User: The target is a polyketide cyclase / dehydrase and lipid transport protein from Cyanophyceae.

Target sequence: MNAADQAIGLEVATKIAAVVNLFKSHFPDARADLKPWANDPDTRNLVDPDSIDIGFHLPGWSRLFQSRSILVQIRFYEDPLAGSRRVIGIEAAGFTHLGEQWRLSTIENWQFVGKTQPVEEIQEKLKQFCRQIFELFNSPD

Starting minibinder sequence: MSEELKKLKKKMKKAFKEYKKLNPDSSVSEKDLNVFLKAMDDDNLDDWKEFYDRVFLKELKKAKKKKKKQ

Predicted structure:
Amino acid sequence: MNAADQAIGLEVATKIAAVVNLFKSHFPDARADLKPWANDPDTRNLVDPDSIDIGFHLPGWSRLFQSRSILVQIRFYEDPLAGSRRVIGIEAAGFTHLGEQWRLSTIENWQFVGKTQPVEEIQEKLKQFCRQIFELFNSPD
Amino acid sequence: MSEELKKLKKKMKKAFKEYKKLNPDSSVSEKDLNVFLKAMDDDNLDDWKEFYDRVFLKELKKAKKKKKKQ
Repeated sequence: MNAADQAIGLEVATKIAAVVNLFKSHFPDARADLKPWANDPDTRNLVDPDSIDIGFHLPGWSRLFQSRSILVQIRFYEDPLAGSRRVIGIEAAGFTHLGEQWRLSTIENWQFVGKTQPVEEIQEKLKQFCRQIFELFNSPD
Repeated sequence: MSEELKKLKKKMKKAFKEYKKLNPDSSVSEKDLNVFLKAMDDDNLDDWKEFYDRVFLKELKKAKKKKKKQ
């Protein structure tokens, strides 16, 4: 679900803003998009209600990223008794006008899938970004 | 930084101070405010305006209503 729609309360909203800061610390030229999903028939059925979805737009098509934009999906479990969200998986997918070109999934062995993939330096930064999200959401303090 | 972004950051700081006065026991701190201020930029200003309305302004209004019922 769009991050803008998941921002219920100050604690969750602060973590969403922190994710934006983390991504931009690795990739300063990226523009965050808190509403990456359009409300239209073609995408409505693809929206996961148990995820925080943030788009990141590059200035243009990037040879280093092999994409123009990156969709970050943070999958969580919300424990109503604990009142907190636990991150159980993170995906980052690169897009062009032709659609999804590559995907990194922490559930799928932290490996990049796709015929065109980011260069090694970008892949390592994306993996570190995912590790930082796990720490941000799942740290006891 | 645009004047609109400066205005929005000012509004957010003011709303946060008022929220803390109404909710002194809240776990939300000035560090959390600074996270928002750092994330905000001119490239997605409309998204941050909506975020302010949904999160800060709504929570402040809710805190004010709770105080009036007491």

Expert: All structures and outcomes here are model predictions, untested by experiment.

User: What does W48M+E59V do to the starting binder?

Expert: It is predicted to impair binding severely. Binder W48 rests against target A17 and L34, while E59 only grazes the target. The candidate has no reliable pose. Losing the large ring is the likelier cause, though the two substitutions are not separated.

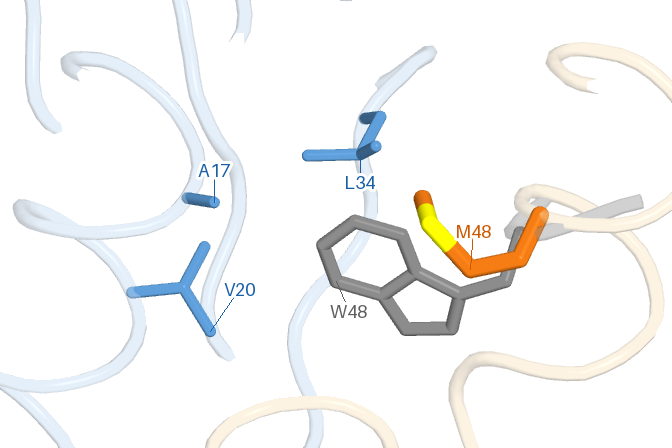
W48M overlaid on the earlier pose near target A17, V20 and L34, with the old side chain gray, the new one orange and target residues blue. Dashes in these pictures mark polar contacts in a single prediction; some don't hold up in repeat predictions, and the text doesn't count them.

User: And K38E+R54L?

Expert: Predicted affinity decreases. Binder R54 hydrogen-bonds to the backbone of target A4 and forms a salt bridge with D5; leucine can do neither and just brushes A4. Position 38 keeps its contact with target N21, but its charge reversal may also matter.

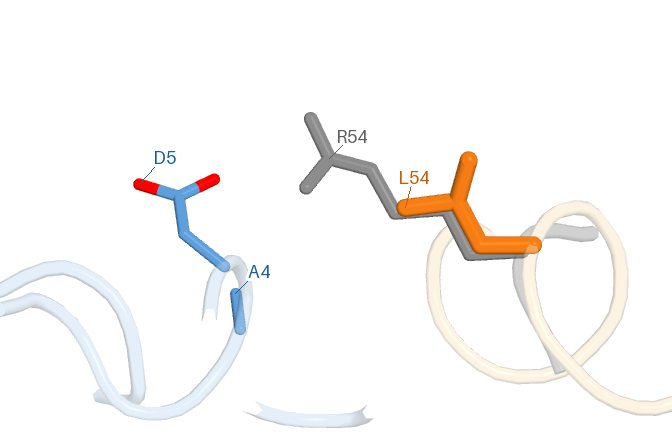
R54L beside target A4 and D5.

User: How does F36A+A39E fare?

Expert: It underperforms badly in silico, with no dependable pose. In the reference, binder F36 covers target A13, T14 and A17, and A39 sits against A17. The pair probably strips packing from this largely nonpolar helix face while pushing a charge into it.

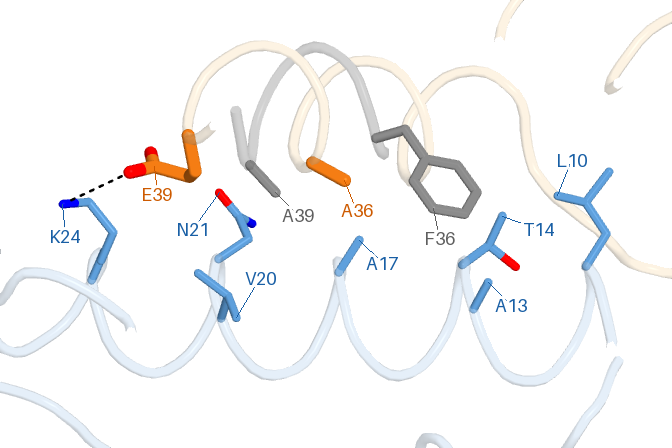
F36A+A39E along target A13, T14, A17 and N21.

User: What about V35Q+F36N?

Expert: This is computed to be highly unfavorable, and the pose is uncertain. Binder V35 lies on target T14, A17 and A18, next to the patch under F36. Polar amides are presumably poor partners for those methyl groups.

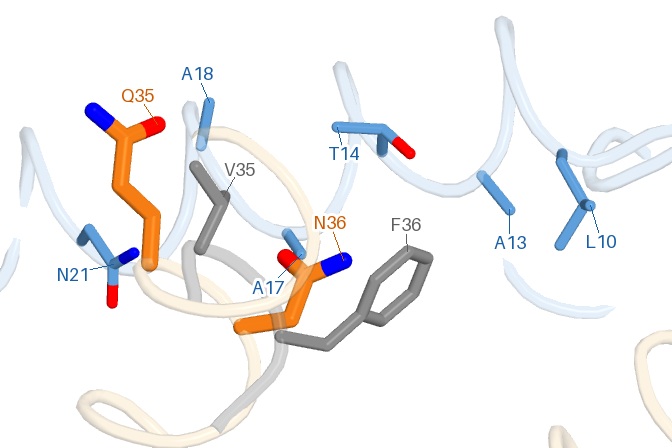
V35Q+F36N overlaid on the earlier pose near target A13, T14, A17 and A18.

User: What happens with K38E+D43E?

Expert: The modelled interaction gets weaker. Binder E43 adds a salt bridge to its packing on target R31, and E38 still touches N21, so the contacts don't explain the drop. Both candidates carrying K38E underperform, which casts suspicion on it without isolating it.

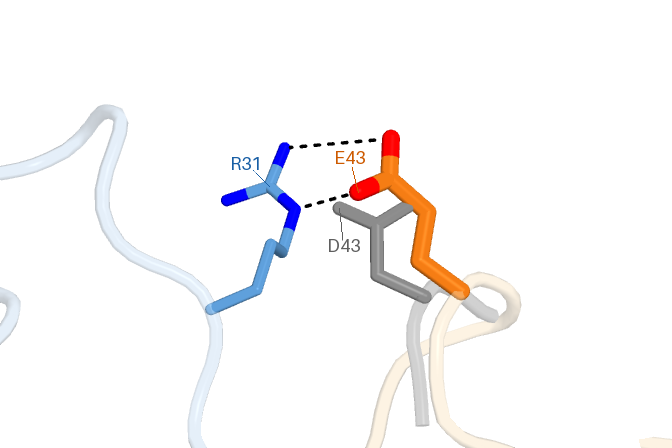
D43E beside target R31.

User: And E50D+K65E?

Expert: It is predicted to improve binding and becomes the reference. The shorter binder D50 keeps the salt bridge with target K35 and now packs against it too, while W48 gains target V20. A snugger fit may help, though position 65, which has no persistent target contact, could contribute indirectly.

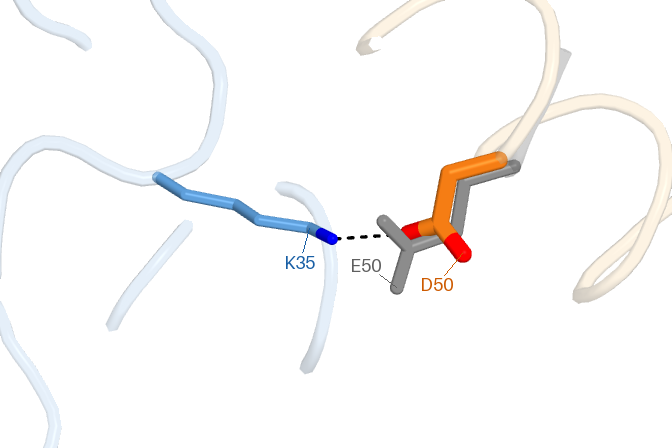
E50D beside target K35.

User: What does F51N+R54E do from there?

Expert: Predicted affinity falls sharply, and no convincing pose emerges. Binder F51 starts out touching target A4, A7, A13, I16 and L34, a nonpolar cluster ill suited to asparagine. R54E also replaces the partner of target D5 with a charge likely to repel it.

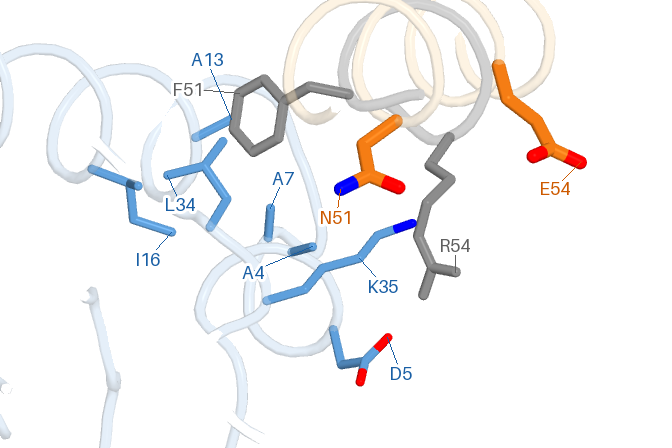
F51N+R54E overlaid on the earlier pose near target A4, D5, A7, A13 and L34.

User: How about F36I+D47A?

Expert: It outperforms the reference in silico, and both substitutions carry forward. Binder A47 still packs on target L34, giving up a backbone hydrogen bond but removing a negative charge near target D33. I36 stays hydrophobic, though it touches only T14 here. Binder N44 gains packing and a backbone hydrogen bond with target L34, while D41 loses its salt bridge with target K24. Relief of repulsion is a plausible reason for the net gain.

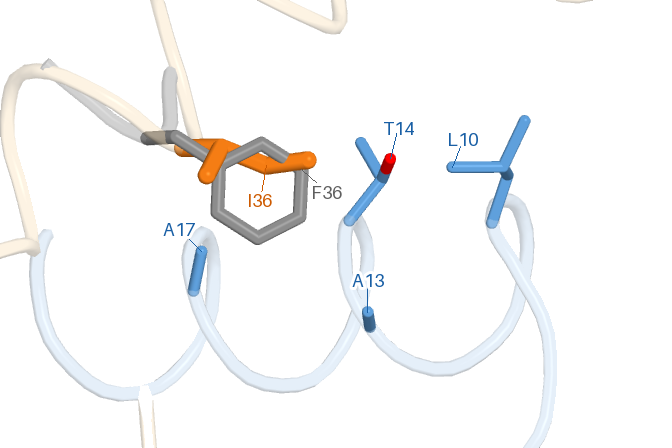
F36I near target L10, A13, T14 and A17.

User: And D43T+A47N?

Expert: The modelled interaction gets much weaker. Binder T43 trades a salt bridge with target R31 for a backbone hydrogen bond and packing on A32 and L34. N47 bonds to the target L34 backbone, but binder N44 loses its hydrogen bonds to both A32 and L34. The new contacts apparently fail to make up for that rearrangement.

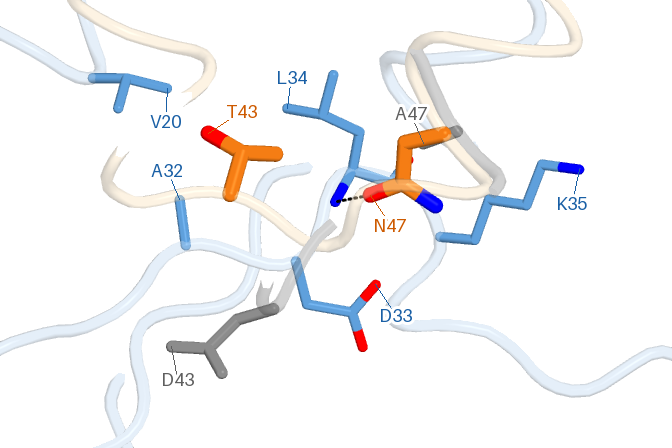
D43T+A47N near target A32, D33 and L34, with the old binder overlaid on the new pose.

User: What about V35I+A47N?

Expert: This pair is computed to be unfavorable. Binder I35 keeps valine's contacts with target T14, A17 and A18. Again N47 bonds to the target L34 backbone and N44 loses its hydrogen bonds, suggesting that the two asparagines compete for this stretch.

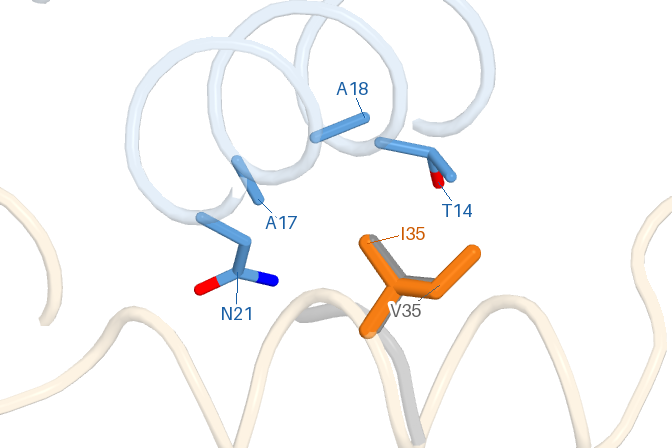
V35I against target T14, A17, A18 and N21.

User: How does D43T+F51I do?

Expert: Predicted affinity is essentially unchanged, so the reference stays. Binder I51 touches target A4 and A7, whereas F51 touches L10 and A13 in the reference. T43 gives up the salt bridge with target R31, but binder D42 forms one, possibly compensating.

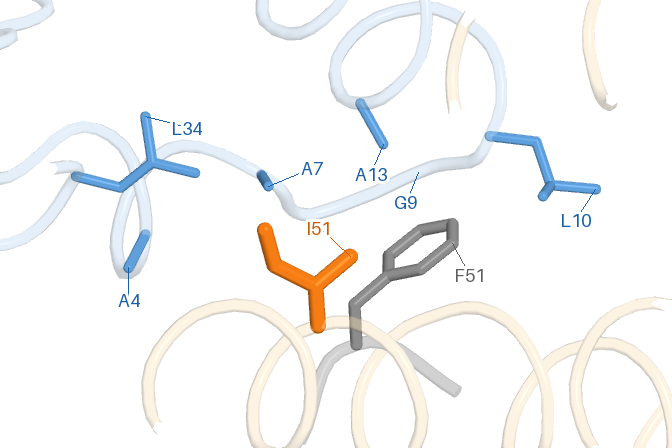
F51I near target A4, A7, L10 and A13.

User: And N44A+F51Y?

Expert: It is predicted to impair binding greatly. Binder A44 cannot make asparagine's hydrogen bonds to the backbone of target A32 and L34, and hardly reaches A32. Y51 packs on target A7 and A13, bringing a hydroxyl into nonpolar surroundings. Either could be costly.

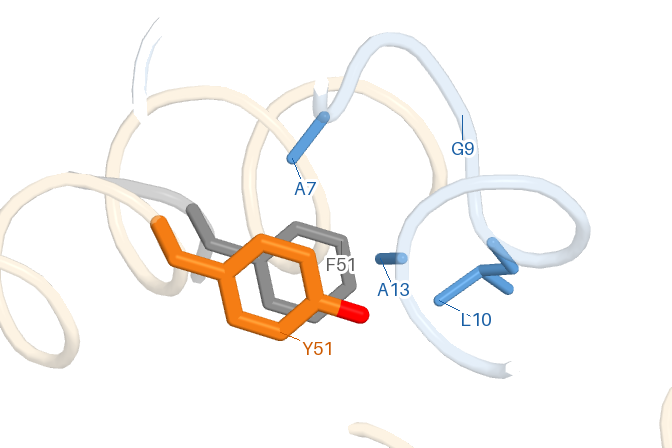
F51Y near target A7, L10 and A13.

User: What does D32A+A47F give?

Expert: The candidate underperforms in silico. Binder A32 loses most of the aspartate's contact with target T14. F47 adds target A4 and A7 to its L34 contact, but binder N44 loses its hydrogen bonds, perhaps crowded by the ring.

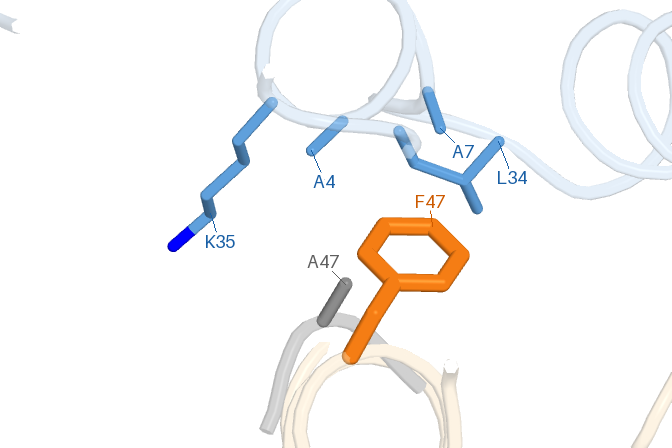
A47F among target A4, A7, L34 and K35.

User: What about N44Y+F51I?

Expert: The modelled interaction gets stronger, making this the reference. Binder Y44 exchanges backbone hydrogen bonds for broad packing on target R31, A32, D33 and H57. I51 touches only target A7, and binder D41 regains its salt bridge with target K24. Since F51I with D43T makes little difference, tyrosine is the likelier source of the gain, although it never appears alone.

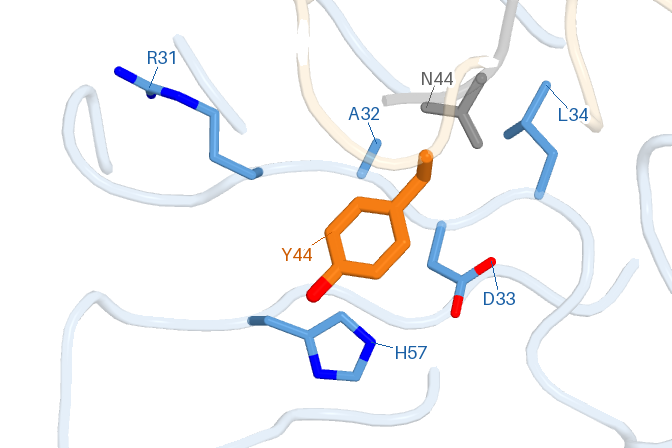
N44Y near target R31, A32, D33 and H57.

User: And V28A+I36N?

Expert: Predicted affinity drops steeply, with no trustworthy pose. In the reference, binder V28 packs on target L10, and I36 on A13, T14 and A17. Shrinking one and making the other polar probably weakens both patches, in line with the earlier candidate carrying N36.

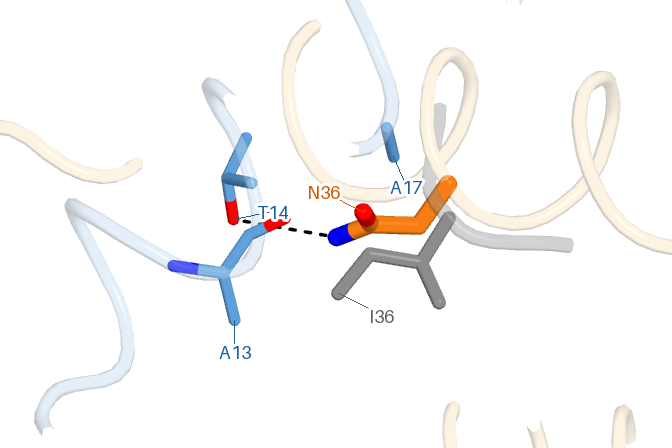
I36N near target A13, T14 and A17.

User: How does A39L+Y44W fare?

Expert: It is computed to be strongly unfavorable, leaving the pose unresolved. Binder A39 fits against target A17 and V20, with a backbone hydrogen bond to N21, so leucine may lack room. Tryptophan may also be too bulky for the target surface under Y44.

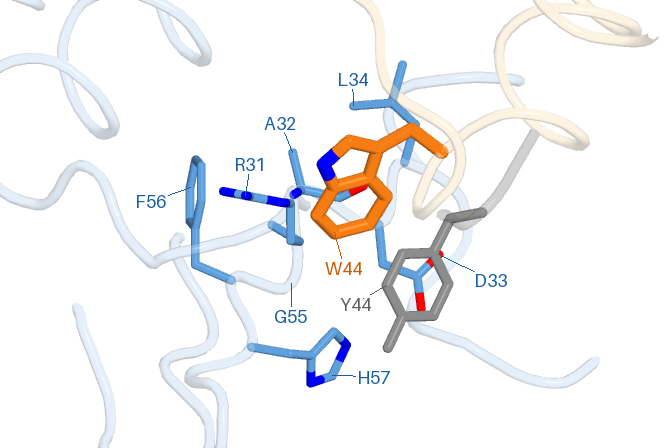
Y44W overlaid on the earlier pose near target R31, A32, D33 and H57.

User: And D43W+V55L?

Expert: It underperforms by a wide margin in silico. Binder W43 still packs on target R31 but cannot form the salt bridge. L55 keeps target G9 and L10 while losing A7, and binder S27 loses its hydrogen bond to target E11. Both lost charge pairing and altered packing may contribute.

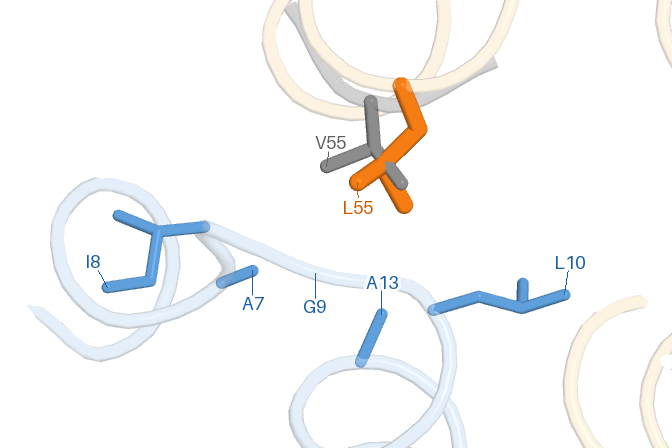
V55L near target A7, G9 and L10.

User: Which design is best overall, and what does this target want?

Expert: The best carries F36I+N44Y+D47A+E50D+F51I+K65E. It far outperforms the start in silico, with a confidently predicted interface.

Its sequence is: MSEELKKLKKKMKKAFKEYKKLNPDSSVSEKDLNVILKAMDDDYLDAWKDIYDRVFLKELKKAKEKKKKQ

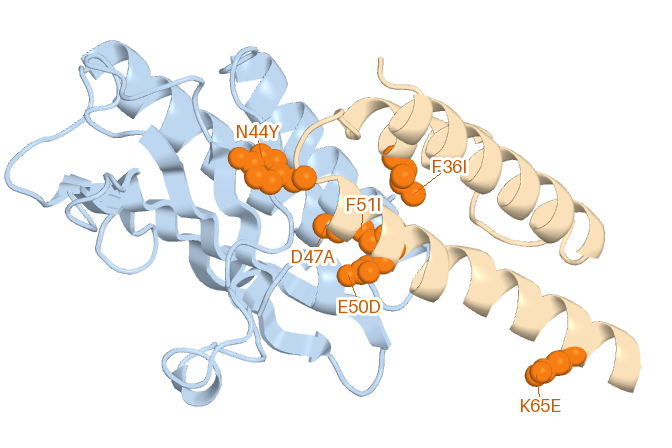
The final complex, with the target pale blue, the binder pale orange and side chains that differ from the start as orange spheres.

The predictions favor a hydrophobic core on the target helix spanning L10 to N21, with the caveat that every substitution comes paired with another. On the binder, that means valine at 28, 35 and 55, isoleucine or phenylalanine at 36, a small alanine at 39 and tryptophan at 48. Nearby, they favor isoleucine or phenylalanine at 51, a small uncharged residue at 47 against target L34, and tyrosine at 44 across target R31 to D33 and H57.

Around the rim, they favor complementary charges: binder D41 with target K24, D43 with R31, D50 with K35, and R54 with D5. They disfavor polar residues at 35, 36 and 51, extra bulk at 39, 47 and 55, acids facing target D5 or D33, and possibly glutamate at 38.